# A nanobody against an archaeal MoaD/ThiS family protein

Target, a MoaD/ThiS family protein from Archaea: MVSIRLFAGFREKIGAEKIEVSVPVEIRLEDFIRRLGSDYPEIGALIEKSRATIAVNHEIVGMDQIISDSDEIALFPPVSGG

Starting binder, a 123-residue nanobody (VHH): QVQLQESGGGLVQAGGSLRVSCAASGRTSSIRSVAWFRQAPGKEREFLAAMSFFGNTEYGDSVRGRFTISRDYAKNSVDLQLDGLRPEDTAVYYCAASLLFGLPVDEGEYDYWGQGTQVTVSS

The predicted pose of the binder on its target:
Amino acid sequence: MVSIRLFAGFREKIGAEKIEVSVPVEIRLEDFIRRLGSDYPEIGALIEKSRATIAVNHEIVGMDQIISDSDEIALFPPVSGG
Amino acid sequence: QVQLQESGGGLVQAGGSLRVSCAASGRTSSIRSVAWFRQAPGKEREFLAAMSFFGNTEYGDSVRGRFTISRDYAKNSVDLQLDGLRPEDTAVYYCAASLLFGLPVDEGEYDYWGQGTQVTVSS
């Protein structure tokens, strides 16, 4: 299970600080985020509306990053522009 | 960084159709949304369509119902299908990409731009 930490408006909208999501063995972050938006449409909508930042294990990474069930993902709004 | 290249422009009769394609190279994994704009001589750049990371779309009012944005997985491109073309659709068509999620309609929200492809519609 990949752990997803929800901050700020994500936490308030979803009603949870964390959710657990089942993944196959290994998956690209890009593919995971697309599946997340499909399986949890309200999360996908909020990512777009807030122009969310995505971190893996406390680091902002590229969407081609490979993730596994031991990784932690954080969703939070951007703190500042560009 | 990211490079965008448009293709598929050309000359077409009024009422006809054309498909323009946007191919990306470089750090393409950083792209979060893609849009199409156009600019006719002496006019400001006009928003046409955008596709989000999740496949959601937005269209400009002047082209809604006539133009369709889609992803072509075989060509690894984001295409704009131009149907019901009119002489006033004559313009340079530009592909743009943003590194942020969303479906922005403002050209200032897009970080990378192609060189453009000319579409000319004869009467």

The site on the target combines helical residues, including Ile33, Arg34, Ile47 and Glu48, with strand residues Thr53 and Ile54 and the loops at Ser50–Ala52 and Ile60–Asp64. In the starting complex, the binder's CDR1 lies against target Met63 and Asp64. CDR2 sets Phe53 and Phe54 on the helices and hydrogen-bonds to target Glu48, while CDR3 reaches target Ile47, Arg51 and Ile54.

All structures and binding effects here are computational predictions rather than laboratory measurements. Each mutant is built on the best design so far, the incumbent, and compared with it. Edits always refer to the binder, and numbering runs sequentially along each chain instead of following an antibody scheme.

## Around the target's Glu48 and Arg51

On this binder, Gly102Ala is predicted to bind the target more loosely. Gly102 in CDR3 only grazes target Glu48, yet with a methyl group added the mutant cannot be placed reliably on the target. The loop may need glycine's small size or its backbone freedom here.

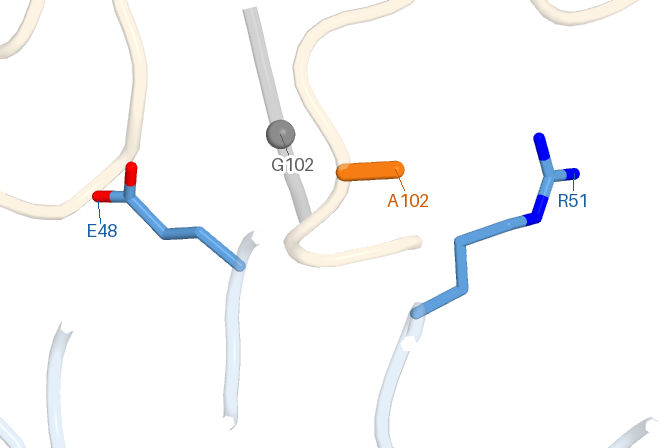
Gly102Ala beside target Glu48 and Arg51, with the old side chain in gray, the new one in orange and target residues in blue. Only one of the repeated predictions is pictured each time, with dashes for its possible hydrogen bonds; the text follows the consensus of the predictions, so the two can differ.

Mutant Asn56Leu shows a predicted loss of affinity. Asn56 in CDR2 hydrogen-bonds to target Glu48, and the mutant's binding mode is uncertain. Leucine is similar in size but has no donor, so it would probably leave the carboxylate facing a greasy surface.

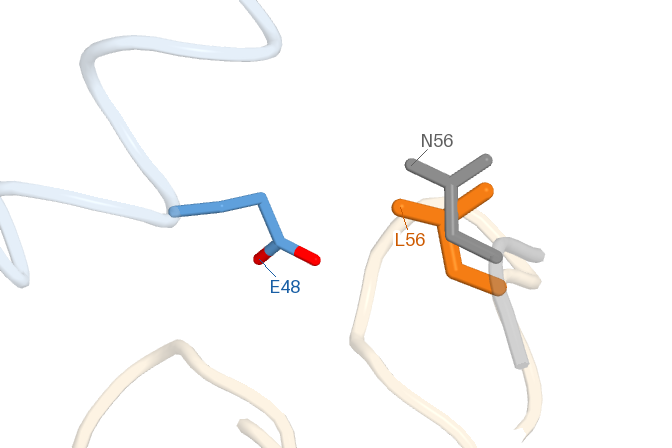
Asn56Leu beside target Glu48.

Phe54Tyr + Asn56Ser weakens predicted affinity for the target. Phe54 in CDR2 lies against target Ile33, Arg34, Gly37, Gly44, Ile47 and Glu48, and Asn56 bonds to that same glutamate. No dependable complex emerges for the mutant. Serine may be too short to replace asparagine, but the two edits cannot be judged separately.

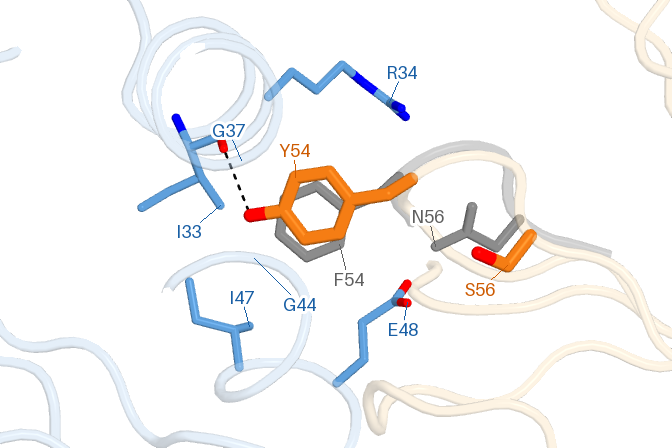
Phe54Tyr + Asn56Ser with target Ile33, Arg34, Gly37, Gly44, Ile47 and Glu48.

Introduced into the binder, Ser52Lys gives a computed affinity that is severely compromised. Ser52 is CDR2's other hydrogen-bond partner for target Glu48. A lysine could in principle form a salt bridge there, but the model finds no convincing fit. A long chain probably overshoots a partner that serine already reaches.

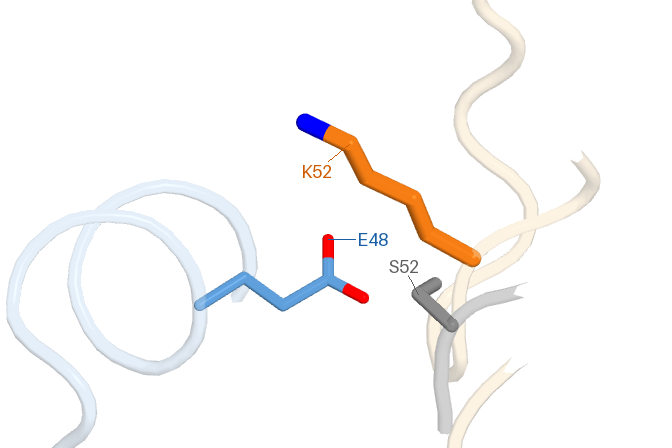
Ser52Lys beside target Glu48.

With Leu100Met, the binder is expected to hold the target about as well as the incumbent does. Both side chains rest on target Arg51, although the backbone of binder Phe101 loses its hydrogen bond to that arginine. One flexible hydrophobic residue seems able to stand in for another at this CDR3 position. The edit is not kept.

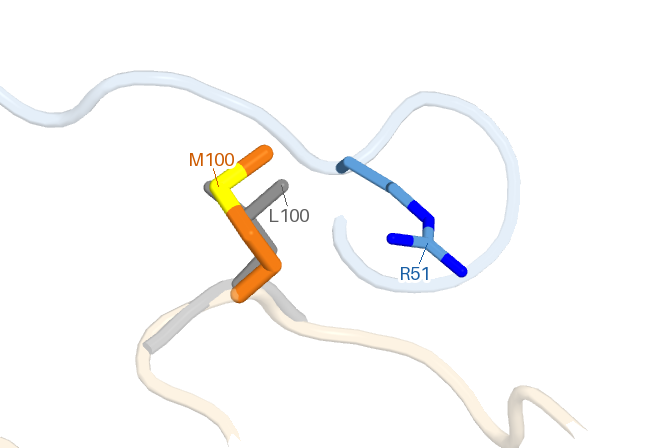
Leu100Met beside target Arg51.

Mutant Arg32Ile + Gly102Ile registers a loss in predicted affinity. Arg32 in CDR1 leans on target Met63, and Gly102 skims target Glu48. The mutant's position on the target is unresolved. Crowding at binder position 102 would agree with the alanine result, but either edit could be responsible. The starting design remains the incumbent.

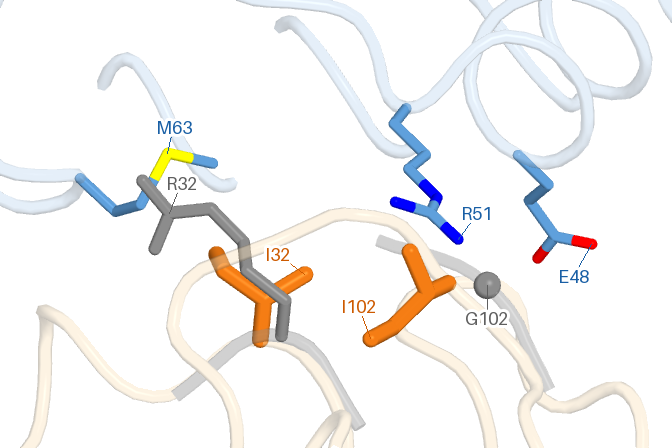
Arg32Ile + Gly102Ile with target Glu48, Arg51 and Met63.

## The Ile33 patch on the target and its borders

Phe54Tyr + Phe101Leu greatly improves predicted affinity for the target. Tyr54 keeps the ring's contacts with target Ile33, Gly37, Ile47 and Glu48, leaves Arg34 and Gly44, and adds a hydrogen bond to the Ile33 backbone. In CDR3, Phe101 had touched target Ile47 and Ile54, with a bond from its backbone to Arg51. Leu101 instead nestles against target Ile33, Ala52 and Ile54 and pairs backbone to backbone with Ala52.

The changes spread further. Binder Ser29 gains a main-chain bond with target Met63 and a hydrogen bond to Asp64, and binder Arg32 bonds to the target Val61 backbone. Binder Phe53 loses its backbone bond to target Arg34, while framework Arg71 no longer sits close to that like charge. The smaller leucine and the new hydroxyl may together let the binder settle more snugly, but neither is tested alone. Both edits are carried forward in the new incumbent.

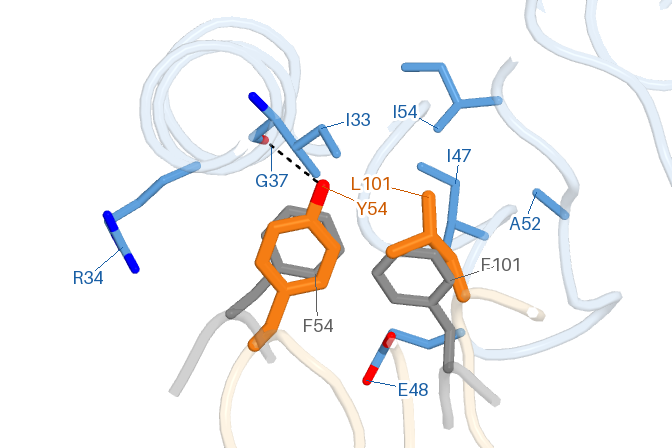
Phe54Tyr + Phe101Leu with target Ile33, Arg34, Gly37, Ile47, Glu48, Ala52 and Ile54.

Placed in this binder, Asn56Arg leaves predicted affinity badly compromised. The incumbent's Asn56 still bonds to target Glu48, and the mutant has no trustworthy binding geometry. As with lysine at binder position 52, opposite charge is not enough. The position seems to need a polar group of about asparagine's reach.

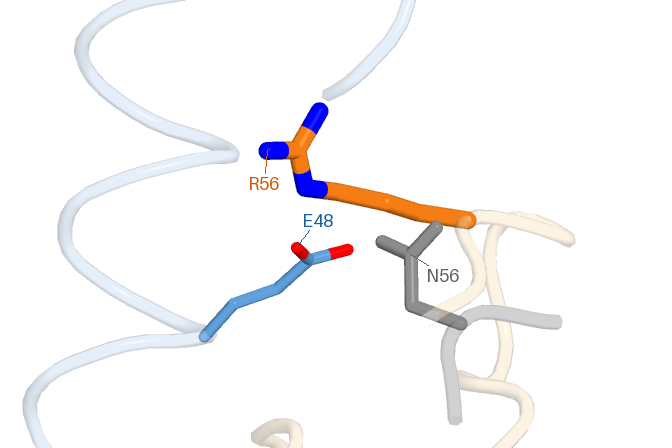
Asn56Arg beside target Glu48.

Arg32Tyr is modelled to bind the target much more loosely. Like the arginine, Tyr32 bonds to the target Val61 backbone and touches Met63, and it also reaches Ile33. Binder Glu109 gains contact with target Arg51 as well. These contacts do not explain the loss.

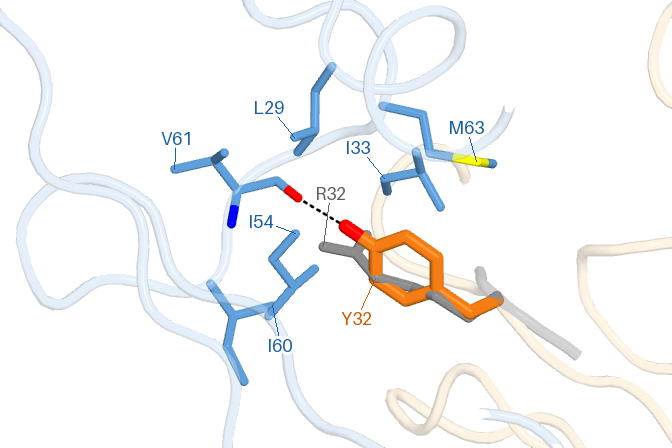
Arg32Tyr with target Leu29, Ile33, Ile54, Ile60, Val61 and Met63.

Mutant Leu100Gln shows a large predicted loss of affinity. Leu100 now rests on target Pro78. Gln100 touches both Pro78 and Arg51, and binder Glu109 again closes on that arginine. Since methionine was tolerated on the starting design, the likely cost is a polar amide in a spot that prefers hydrophobic cover.

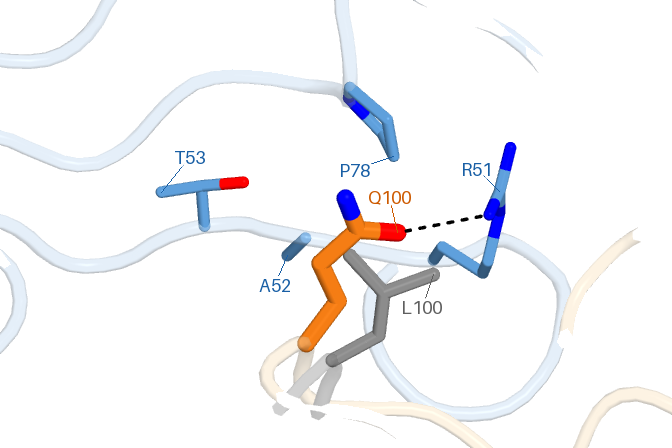
Leu100Gln with target Arg51, Ala52, Thr53 and Pro78.

Leu101Thr sharply weakens computed affinity for the target. Leu101 fills the space among target Ile33, Ala52 and Ile54 and makes the main-chain bond with Ala52. With threonine, the complex cannot be modelled with confidence. A short, polar, β-branched side chain probably fails to fill this hydrophobic patch.

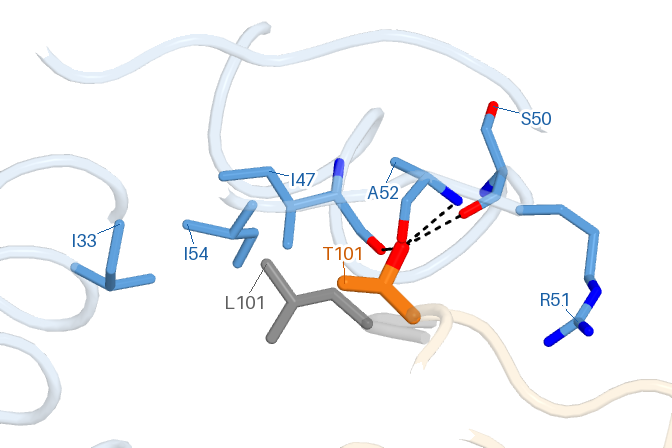
Leu101Thr with target Ile33, Ile47, Ser50, Arg51, Ala52 and Ile54.

Introduced together, Phe53His + Tyr54Ile give a predicted affinity that is heavily compromised. Binder Phe53 spans target Glu30, Ile33, Arg34 and Met63, while Tyr54 covers the neighboring helical surface and bonds to the Ile33 backbone. How the mutant would dock is unclear. Histidine is smaller and more polar, and isoleucine lacks both ring and hydroxyl, so either could contribute. The incumbent is unchanged.

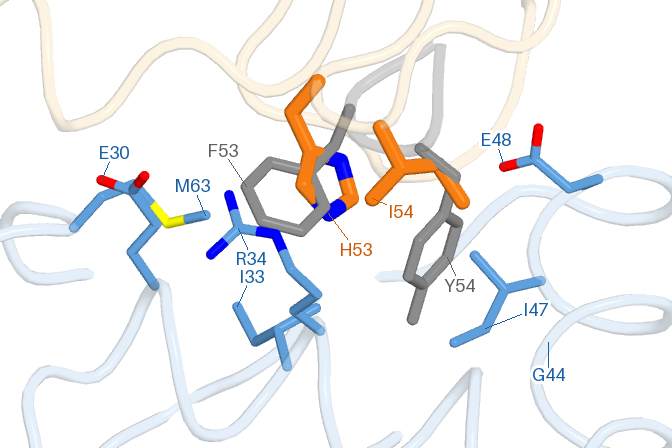
Phe53His + Tyr54Ile laid onto the incumbent's pose, with target Glu30, Ile33, Arg34, Gly44, Ile47, Glu48 and Met63.

## CDR3 along the target's Ser50 loop

With Gly102Ser, the binder is predicted to hold the target far more loosely. Gly102 brushes target Ile47, Glu48 and Arg51. Ser102 presses on Glu48 and bonds to the target Ser50 backbone, and the backbone of binder Leu99 gains a bond to target Thr53. However, binder Leu101 loses contact with target Ala52, and binder Pro104 with Arg51. Every replacement tried for this glycine comes with a predicted loss, which suggests that a side chain here disturbs the loop's fit even when it finds a partner.

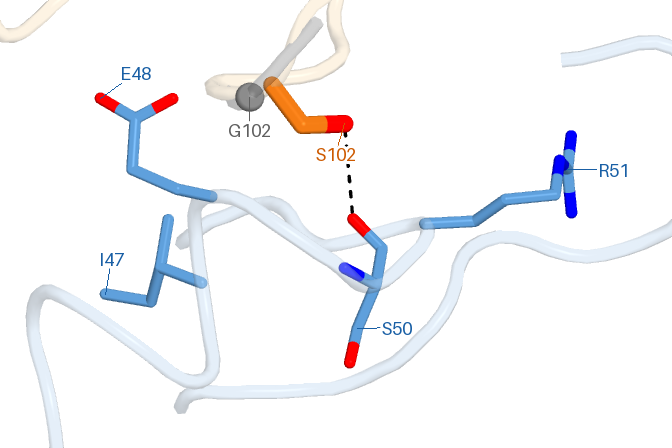
Gly102Ser with target Ile47, Glu48, Ser50 and Arg51.

Mutant Pro104Gln shows a predicted gain in affinity. Pro104 lies against target Arg51, whereas Gln104 hydrogen-bonds to the target Ser50 backbone. Elsewhere, binder Arg32 gains a bond to the target Ile54 backbone, Asn56 draws against target Glu48, and the Leu99 backbone bonds to target Thr53. Binder Leu101 loses its side-chain contact with target Ala52.

The Ser102 mutant also made bonds to Ser50 and Thr53, so those alone do not guarantee a benefit. Position 104 plausibly reaches the target loop with less strain, and removing proline may let CDR3 relax. This mutant becomes the incumbent.

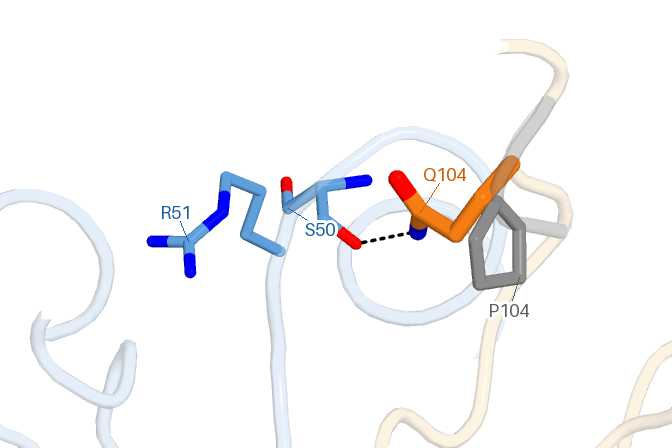
Pro104Gln beside target Ser50 and Arg51.

Glu109Trp weakens predicted affinity for the target. Glu109 in CDR3 both lies against target Arg51 and forms a salt bridge with it. Tryptophan keeps the contact but has no charge, and its ring apparently does not make up for the missing ion pair. The edit is dropped.

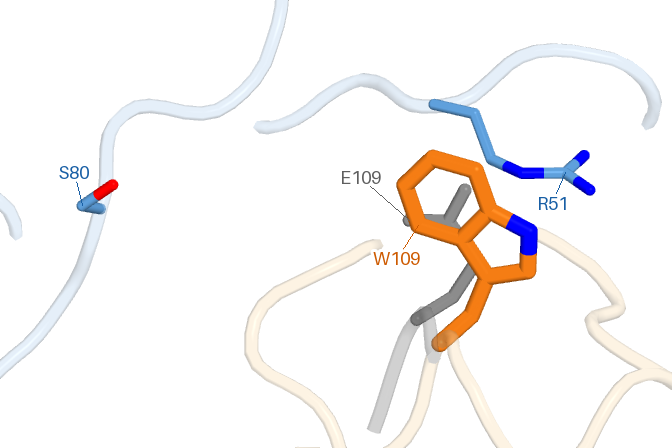
Glu109Trp with target Arg51 and Ser80.

## CDR1 along the target's Ile60–Asp64 loop

Introduced into the Gln104 incumbent, Arg32Tyr gives a predicted affinity that is roughly conserved. Arg32 here bonds to the backbones of target Ile54 and Val61 and touches Met63. Tyr32 retains the Val61 bond and the Met63 contact but not the Ile54 bond. Binder Ser29 gains contact with target Asp64, and binder Leu100 loses contact with target Ala52. The same edit was costly earlier, so its effect depends on the surrounding design in a way the contacts do not clarify. Arg32 stays.

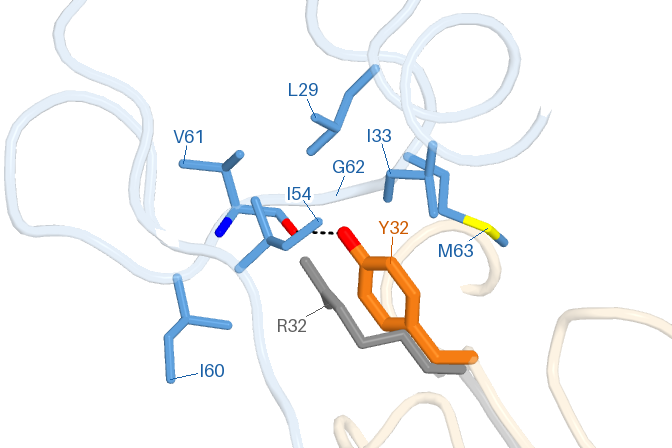
Arg32Tyr with target Leu29, Ile33, Ile54, Ile60, Val61, Gly62 and Met63.

Arg32Ile, now on its own, is expected to bind the target more loosely. Isoleucine still touches target Met63 but gives up the bonds to the Ile54 and Val61 backbones. Binder Leu101 regains contact with target Ala52, evidently not enough to compensate. A short nonpolar side chain probably leaves those backbone groups without a partner.

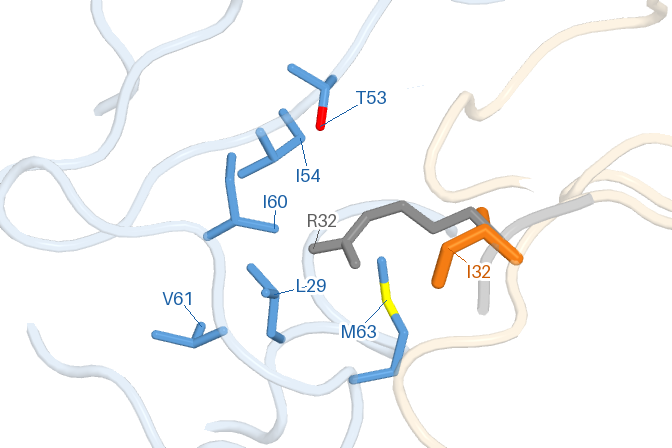
Arg32Ile with target Leu29, Thr53, Ile54, Ile60, Val61 and Met63.

Mutant Ser30Val brings a gain in predicted affinity. Binder Ser30 only skims target Gly62, and Val30 makes similarly light contact with target Ile60, Val61 and Gly62. Valine may add a little hydrophobic cover or steady CDR1, though such faint contacts explain little. The edit is carried into the new incumbent.

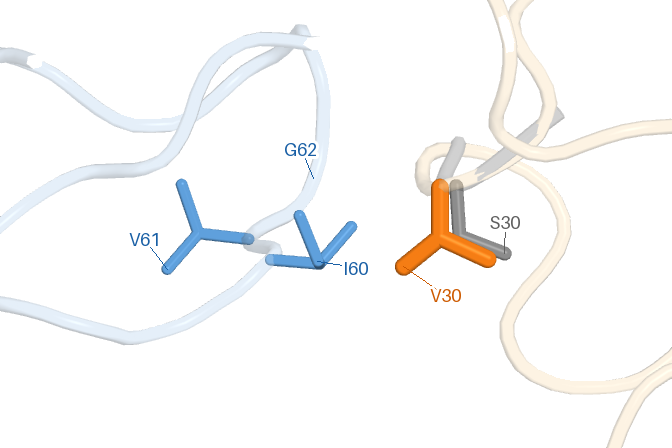
Ser30Val beside target Ile60, Val61 and Gly62.

On the Val30 incumbent, Arg32Ile strongly weakens predicted affinity. Arg32 now bonds to target Thr53 as well as the Ile54 and Val61 backbones. Ile32 keeps only the Met63 contact, and the backbone bond from binder Leu99 to target Thr53 also disappears. The larger penalty is consistent with the arginine holding a more extensive network in this design. The incumbent stands.

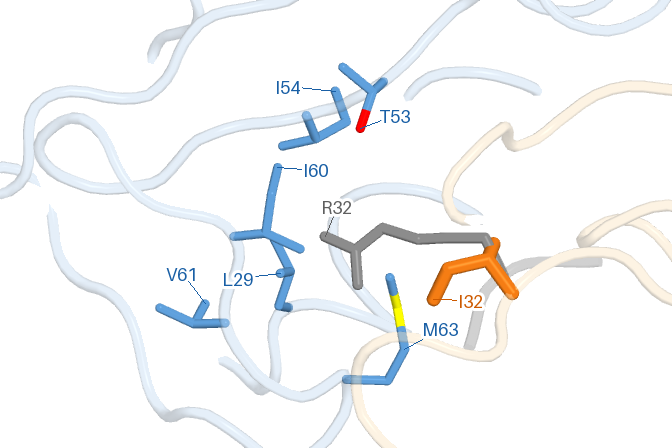
Arg32Ile with target Leu29, Thr53, Ile54, Ile60, Val61 and Met63.

## The whole interface

The best design overall carries Ser30Val + Phe54Tyr + Phe101Leu + Pro104Gln. It is predicted to bind far better than the starting nanobody, and its interface is modelled with confidence.

Its sequence: QVQLQESGGGLVQAGGSLRVSCAASGRTSVIRSVAWFRQAPGKEREFLAAMSFYGNTEYGDSVRGRFTISRDYAKNSVDLQLDGLRPEDTAVYYCAASLLLGLQVDEGEYDYWGQGTQVTVSS

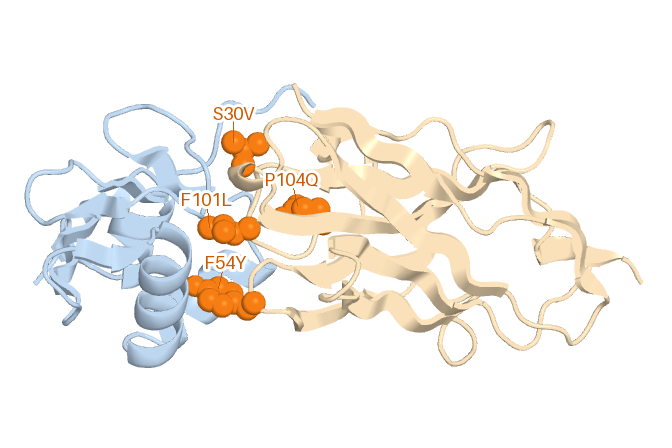
The whole final complex, with the target in pale blue, the binder in pale orange and the side chains that differ from the start as orange spheres.

The predictions favor a binder that covers the target's Ile33, Ile47 and Ile54 with hydrophobic side chains and hydrogen-bonds to the backbone around them. Binder Phe53, Tyr54 and Leu101 form that core, the last two having arrived as a pair. Position 100 suits leucine, or methionine in the starting context, against target Arg51 and the nearby surface. The main chains of binder Ser29, Leu101 and Leu103 pair with those of target Met63, Ala52 and Glu48, respectively.

Around the core, the models favor polar groups of the right reach: binder Ser52 and Asn56 for target Glu48, Gln104 for the Ser50 backbone, and an acid at position 109 for Arg51. Arginine is the most consistent choice at binder position 32, where it ties together target Thr53, Ile54 and Val61. Valine is preferred to serine at binder position 30, and position 102 is best left as glycine.

The predictions argue against long cations at binder positions 52 and 56, polar replacements at 100 and 101, changing both CDR2 aromatics at once, and hydrophobic residues that remove the polar bonds at 32, 56 or 109. An added contact is worth having only if the rest of the loop still fits.